A proline sits on one helix of this site, its nonpolar ring surrounded by glutamates, lysines and a leucine. The target is N-acetylglucosaminyldiphosphoundecaprenol N-acetyl-beta-D-mannosaminyltransferase from Bacillota, and facing it is a 66-residue minibinder. All structures and outcomes here are computed, and none has been measured.

Target sequence: MKSKVRTEYIGGLPVDVLTHQEIMDDLESYLKAKEKMIVTSVNPQISLLAFEHPEVKLYLKRATHRIADGIGVVKASKLMGGSIRERVTGIDVMDNFLEYANQHKERIFLYGAKQEVVEAAAKNIQRQYPGIVISGILHGYTKKKQQEIVEQINKAEPRFVFVALGSPKQEIFLEQTIDHLTANVFLDVGGTFDVLAGSVKRAPEFYINHNLEWLYRCLTMKRYDRLMQIPKYIYLTIKYRNNKSRGQ

Starting binder: DEAELFEKLKDGVAPIVLSGDRSPEALARLRSEMPKMKEFINRKHGPLSDEMARIYSAVKYRFFNN

Folding the sequences together gives this model.
């Protein structure tokens, strides 16, 4: 089962033209068909990492839903004459999936972040969404081998797996393991567990409403080195404008 | 050309991958080839780039991701 999603190629990498409603409609279809719904973010940082880490590129190409999770992607689409009009962020998709899981008593697994962060996120999720079954949690600094992590996740029998290892770690983990994971829905969410735990604030509405959430995160997390990612991303968008991976 | 380079890079790692040779010499050879494979992957996006990325990922997982 698959969505009839339109795919654009930016910098030679696929990005899907999606709304939140289309994602939620597809969620029901994927769960009914018991097929893997693979939702992953595309933003300037992740796009640049795909050149450094081939696993990230492969994961983007295998994904079923590549969300435009950054204003830089929207702008690059417009520059290339594409159809992406608005951001679809991973944190908002996760919120929608949690609401769905609450209503349907779905099983979820949380993998990533520091131990105290994932524990706090799980507590806050359970408080806000009492219908959810949190079948397991695992912090992102575990010394377990990759096979042991897969076995732990599968033993918990989740329908939804949320991975918050940060890029590129989360994409690499999922690219290497997803064929051995028995869950149906996968979403890599970077720092979202920190937000859900209350450790990091979501950007104020001013920044969100003016497409400045990326700037807010750079300034509040003191990640000023990431400001150069936008010029590099635009350069790559132009450089590869005629290089598309059409033979999916 | 692209196809010749692809085959040359693949042949540079294929004997080690097929044999499963984990000797220090084999691992050193893999480490020397992987940057070249990554450069090929990034030169031009397309089917050969995708296939090289799959080979790269398999090598990394099997030999360097215990």
């Amino acid at each position: 089962m698959k969505s009839k999603v339109r795919t654009e190629y930016i910098g030679g990498l696929p990005v899907d033209v999606l709304t939140h409603q289309e994602i939620m409609d597809d969620l029901e279809s994927y769960l009914k068909a018991k097929e893997k719904m693979i939702v992953t973010s595309v933003n300037p940082q992740i796009s640049l990492l795909a050149f450094e880490h081939p696993e990230v590129k492969l994961y983007l190409k295998r994904a079923t839903h590549r969300i435009a999770d950054g204003i830089g992607v929207v702008k690059a689409s417009k520059l290339m004459g594409g159809s992406i009009r608005e951001r679809v962020t991973g944190i908002d998709v996760m919120d929608n999936f949690l609401e769905y899981a609450n209503q349907h008593k779905e099983r979820i697994f949380l993998y990533g972040a520091k131990q105290e962060v994932v524990e706090a996120a799980a507590k806050n999720i359970q408080r806000q969404y009492p219908g959810i079954v949190i079948s397991g949690i695992l912090h992102g600094y575990t010394k377990k081998k990759q096979q042991e992590i897969v076995e732990q996740i599968n033993k918990a029998e989740p329908r939804f797996v949320f991975v918050a290892l940060g890029s590129p770690k989360q994409e690499i983990f999922l690219e290497q393991t997803i064929d051995h994971l028995t869950a149906n829905v996968f979403l890599d969410v970077g720092g979202t567990f920190d937000v859900l735990a209350g450790s990091v604030k979501r950007a104020p509405e001013f920044y969100i409403n003016h497409n400045l959430e990326w700037l807010y995160r750079c300034l509040t997390m003191k990640r000023y080195d990431r400001l150069m990612q936008i010029p590099k991303y635009i350069y790559l968008t132009i450089k590869y404008r005629n290089n598309k991976s059409r033979g999916q | 050309d692209e196809a010749e380079l692809f085959e040359k890079l693949k042949d540079g790692v294929a004997p080690i991958v097929l044999s499963g040779d984990r000797s220090p010499e084999a691992l050193a050879r893999l480490r020397s080839e992987m940057p070249k494979m990554k450069e090929f992957i990034n030169r031009k996006h397309g089917p050969l780039s995708d296939e090289m990325a799959r080979i790269y990922s398999a090598v990394k997982y099997r030999f360097f991701n215990n």

Each round mutates the incumbent, the best binder so far.

## Round 1: H45S and R54L

The H45S, R54L variant shows a large loss in predicted binding against the start. The binder's loop residue H45 had nestled against target G12, F51 and Y240 and hydrogen-bonded to G11 and K57, while R54 on helix 3 lay against target L58. The variant cannot be placed reliably. Serine may be too small for that niche, but either mutation could be responsible.

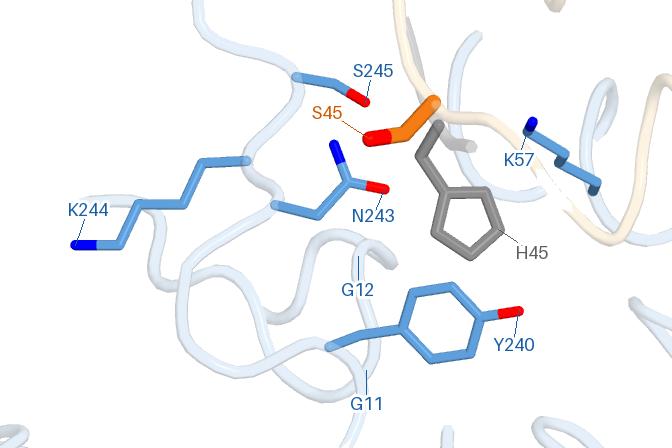
H45S overlaid on the earlier pose, old side chain gray and new orange, with target residues including G12, K57 and Y240 in blue. These views use one predicted model apiece and draw its polar contacts as dashes; a bond that most other predictions lack is treated as absent in the text.

## Round 2: K44M, D50R and S57T

For K44M, D50R and S57T, the computed verdict is beneficial, and all three carry forward. On helix 3, T57 rests against target E55, which serine only grazed. R50 reaches target L58 but trades salt bridges to K57 and K61 for a like charge beside K61. In the loop, M44 just brushes target K57. Elsewhere, binder E39 engages target K239 and Y240. No single mutation can take the credit.

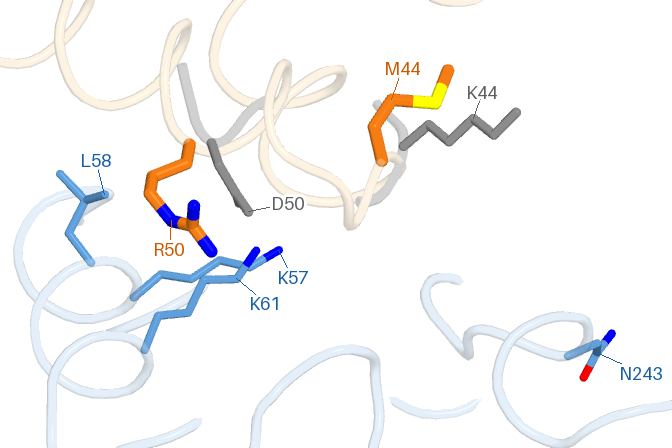
D50R and K44M with target K57, L58, K61 and N243.

## Round 3: K38R and N42I

The change is K38R with N42I, and the predicted hold is far looser. On helix 2, K38 had formed a salt bridge with target E52, and N42 a hydrogen bond to the backbone of target F51. Arginine keeps the charge, but isoleucine's side chain cannot make that bond, which may be why no dependable pose emerges.

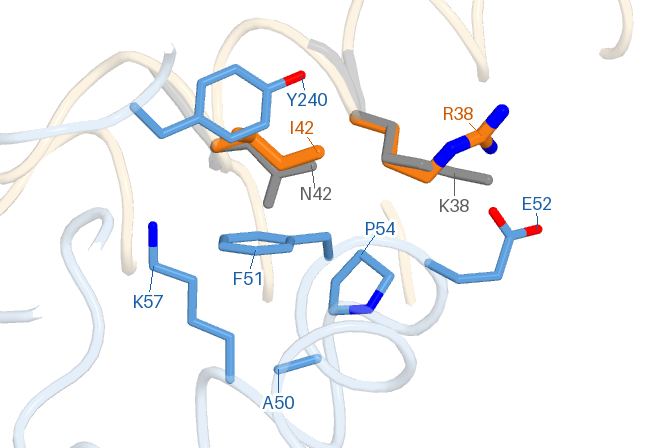
N42I and K38R overlaid on the earlier pose, near target F51, E52 and Y240.

## Round 4: R50D

Placed in the incumbent, R50D seems favorable to modelled binding, and it is kept. The restored aspartate still touches target L58 and regains the salt bridge to K61, so attraction probably replaces repulsion. The incumbent now differs from the start only by K44M and S57T.

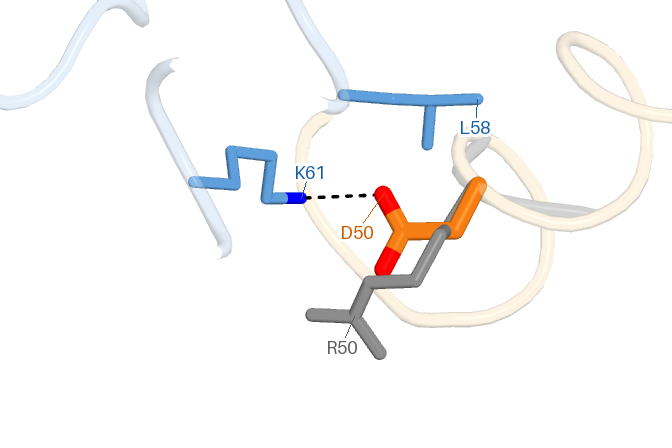
R50D with target L58 and K61.

## Round 5: K60L

Carrying K60L, the binder is expected to attach far less firmly. K60 on helix 3 had paired with target E55. Leucine offers that glutamate no charge, a likely reason the variant finds no convincing placement.

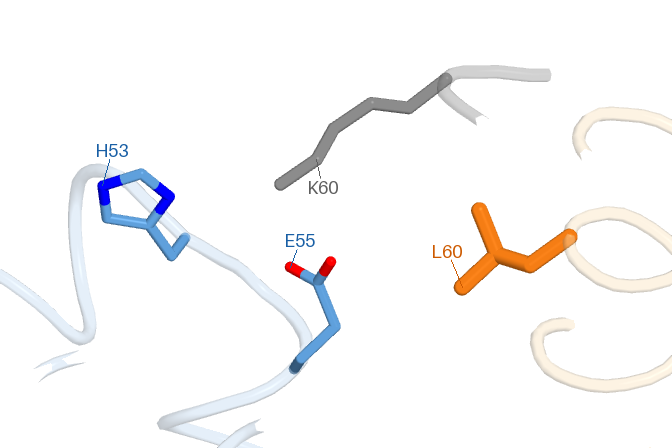
K60L overlaid on the earlier pose, beside target H53 and E55.

## Round 6: N42F, H45L and D50T

For N42F, H45L and D50T, the predicted call is far worse. The old side chains had hydrogen-bonded to the backbone of target F51 and Y240 and formed a salt bridge with K61. Their replacements lack that chemistry, and the pose becomes uncertain, but the damage cannot be divided among them.

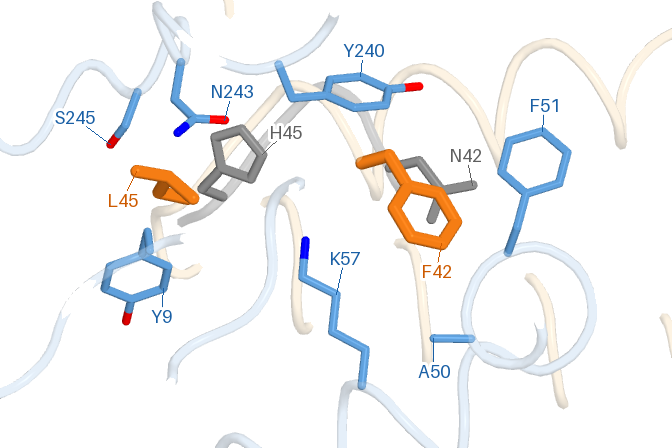
H45L and N42F near target F51, K57 and Y240.

## Round 7: N42Q and A53L

With N42Q and A53L, computed binding falls far below the incumbent's. Binder N42 had fitted against target F51 and Y240, and A53, on helix 3, against target L58. Both side chains grow, so crowding is plausible, though there is no trustworthy structure to show it.

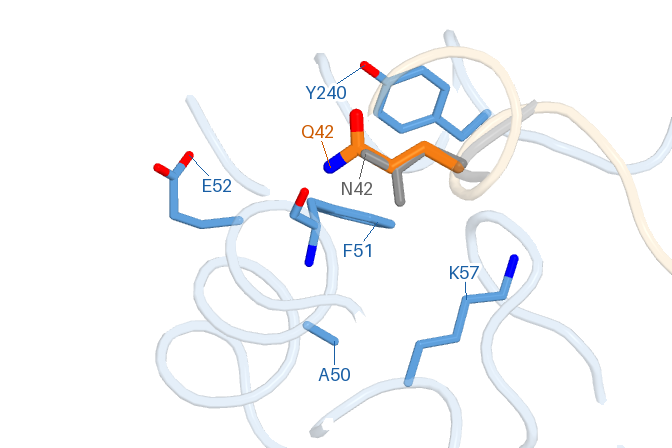
N42Q overlaid on the earlier pose, near target F51 and Y240.

## Round 8: D50P

The modelled verdict on D50P is strongly detrimental, and the binder's position is left unresolved. Proline removes the charge that paired with target K61, and its constrained backbone may also disturb helix 3.

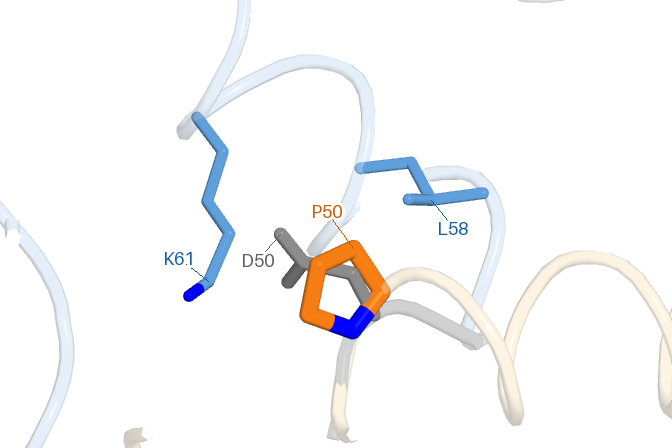
D50P with target L58 and K61.

## Round 9: N42Q

Now N42Q comes alone, and the predicted hold is far looser, with no settled pose. Glutamine keeps the amide but adds a methylene, which suggests that the hydrogen bond to the backbone of target F51 depends on asparagine's exact reach. This mutation could by itself account for round 7.

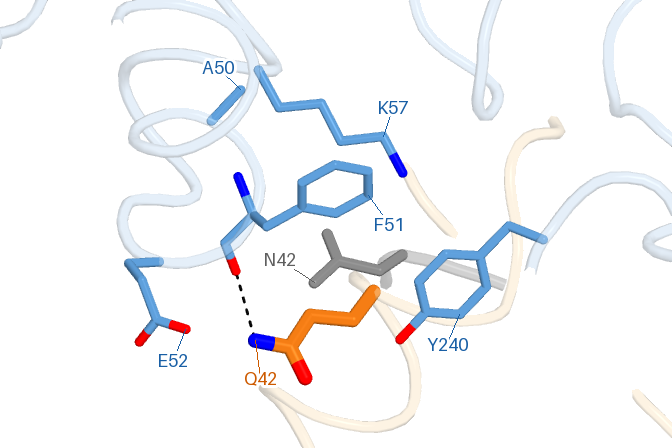
N42Q among target A50, F51, E52, K57 and Y240.

## Round 10: E39K and R43A

Together, E39K and R43A appear highly unfavorable to predicted binding. On helix 2, E39 had formed a salt bridge with target K239 and a hydrogen bond to Y240, whereas K39 makes no lasting contact. A43 only skims target Y240, where arginine had packed. Charge reversal near K239 is a likely cost, though it is not tested alone.

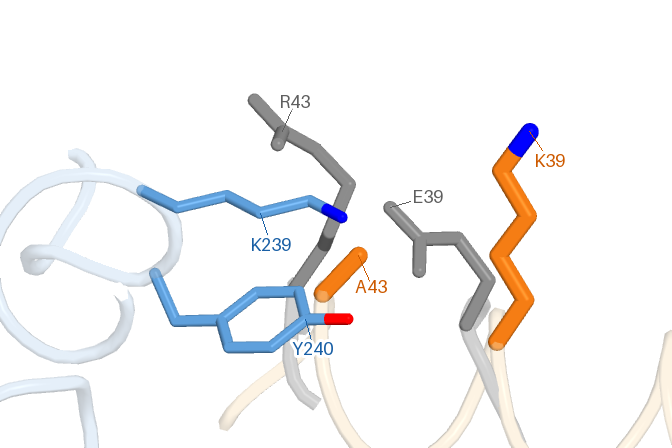
R43A and E39K with target K239 and Y240.

## Round 11: E39S, N42L and G46E

With E39S, N42L and G46E, the binder is predicted to attach much more weakly. It gives up the charge facing target K239 and the amide facing F51, while a loop glycine that grazed target K61 becomes bulkier and less flexible. Any of these could explain why it no longer docks convincingly.

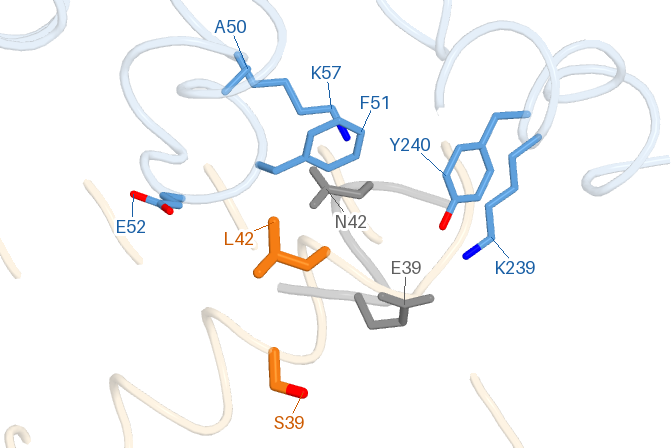
N42L and E39S near target F51, K239 and Y240.

## Round 12: D50F and Y56F

For D50F with Y56F, the computed call is worse. F50 spreads across target K57, L58 and K61 but forfeits the salt bridge, and binder E39 also loses its pairing with target K239. On helix 3, F56 covers target P54 as tyrosine did. The added packing apparently does not repay the lost charge pairs.

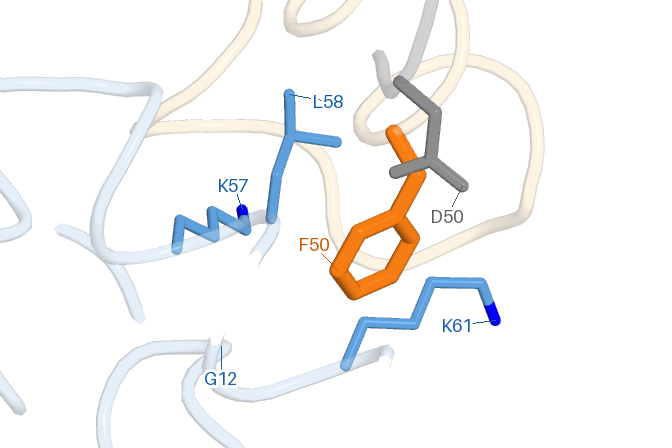
D50F with target G12, K57, L58 and K61.

## Round 13: K60H

Examined against the incumbent, K60H gives a large loss in predicted binding and no reliable pose. Histidine is shorter than lysine and mostly neutral. As with leucine, the missing salt bridge to target E55 is the likely cause.

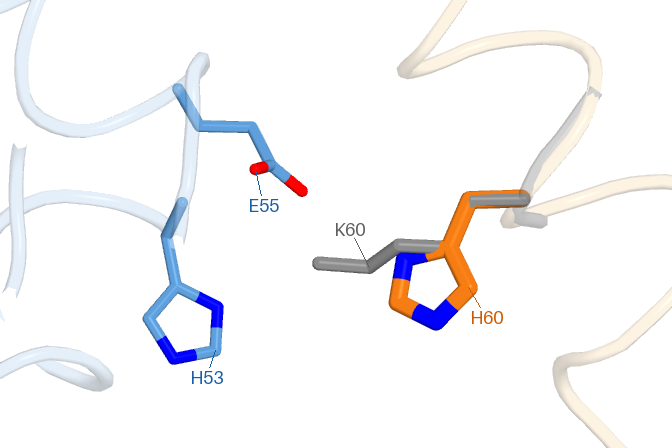
K60H overlaid on the earlier pose, beside target H53 and E55.

## Round 14: K38W

For K38W, the predicted verdict is severely detrimental. Lysine had met both the carboxylate and the backbone of target E52. A bulky, uncharged indole probably cannot stand in for it, and the complex is no longer modelled with confidence.

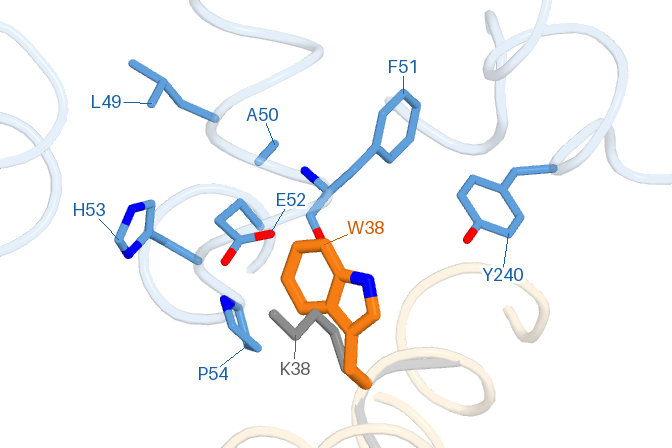
K38W overlaid on the earlier pose, near target F51, E52 and P54.

## Round 15: A53L

With A53L alone, the modelled hold is looser. Alanine touched only target L58, while leucine also reaches P54 and K57. The binder's loop contacts shift, however: M44 and H45 lose their backbone hydrogen bonds to target K57 and K61, and H45 picks up target R241. The extra bulk may be nudging the loop out of place.

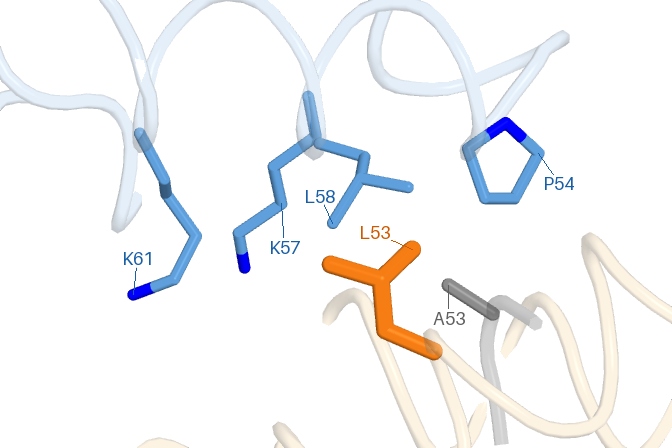
A53L with target P54, K57, L58 and K61.

## Round 16: E39A, I41V and Y56E

In the incumbent, E39A, I41V and Y56E look very unfavorable to computed binding, leaving no clear pose. Alanine cannot pair with target K239. Binder I41 and Y56 had both rested on target P54, and a glutamate seems a poor partner for that nonpolar ring, though its share of the loss is unknown.

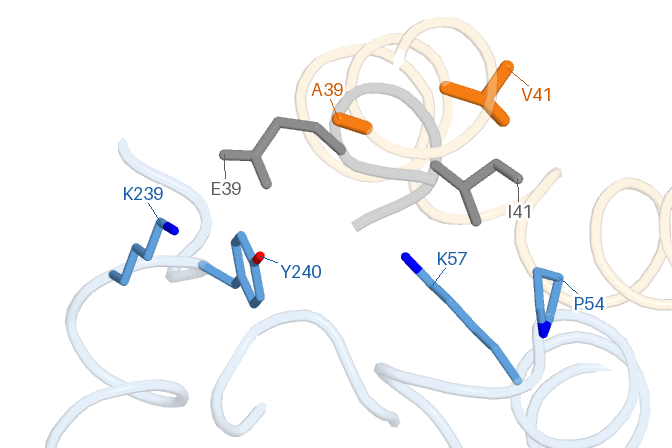
E39A and I41V overlaid on the earlier pose, with target P54, K57, K239 and Y240.

## Round 17: I41V and M44Y

Carrying I41V and M44Y, the binder is expected to attach more firmly, and it becomes the incumbent. On helix 2, V41 keeps isoleucine's contact with target P54, and both positions retain their backbone hydrogen bonds to target K57. Y44 adds packing against target R246, while binder D50 loses its packing on target K61 but keeps the salt bridge. Aromatic rings often sit well against arginine, which could explain the gain, but neither mutation is tested alone.

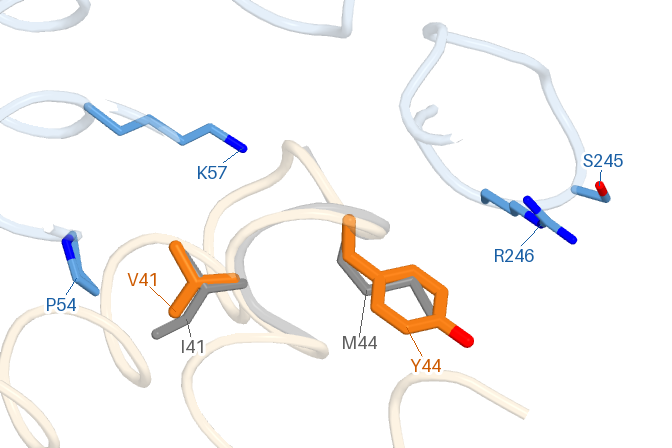
I41V and M44Y with target P54, K57, S245 and R246.

## Round 18: R54Q

For R54Q, the predicted call is far worse. Arginine and glutamine alike hardly reach target L58, so the local contacts do not explain it. Elsewhere, binder E39 loses its salt bridge to target K239 and binder D50 its packing on target L58, hinting at an indirect effect.

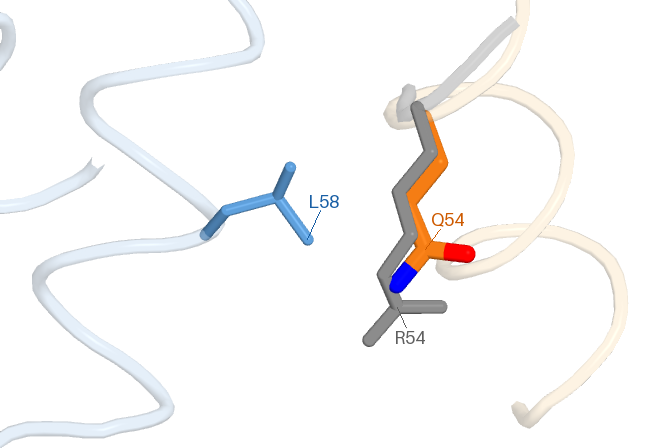
R54Q beside target L58.

## The best design

The round 17 variant ranks highest. It carries I41V, K44Y and S57T, has a confidently modelled interface, and is predicted to bind far better than the start.

Final binder: DEAELFEKLKDGVAPIVLSGDRSPEALARLRSEMPKMKEFVNRYHGPLSDEMARIYTAVKYRFFNN

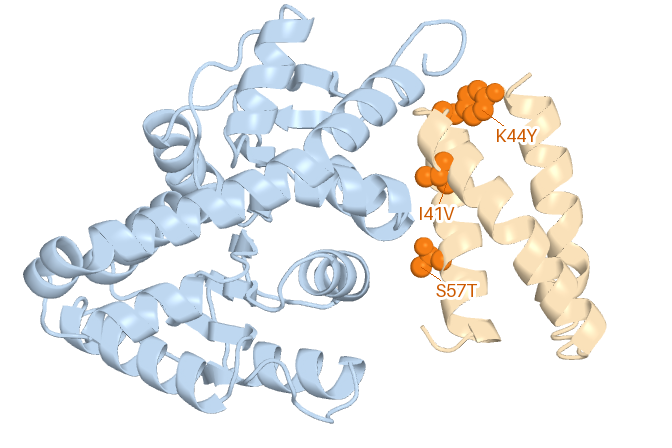
The final complex, target pale blue and binder pale orange, with side chains that differ from the start as orange spheres.

## What this target wants

The predictions favor complementary charges: binder K38 for target E52, E39 for K239, D50 for K61, and K60 for E55. They also favor asparagine at binder position 42, where even glutamine fares badly against the backbone of target F51. Binder H45 looks worth keeping, although it is only ever changed alongside other residues.

Around target P54 and L58, the preferred binder has a modest aliphatic side chain at 41, a small alanine at 53 and an aromatic ring at 56. Its Y44 and T57 belong to improving combinations, and its R54 matters despite little direct contact.

The predictions disfavor trading charge pairs for hydrophobic bulk, placing like charges together, putting proline at binder position 50, and enlarging positions 42 or 53.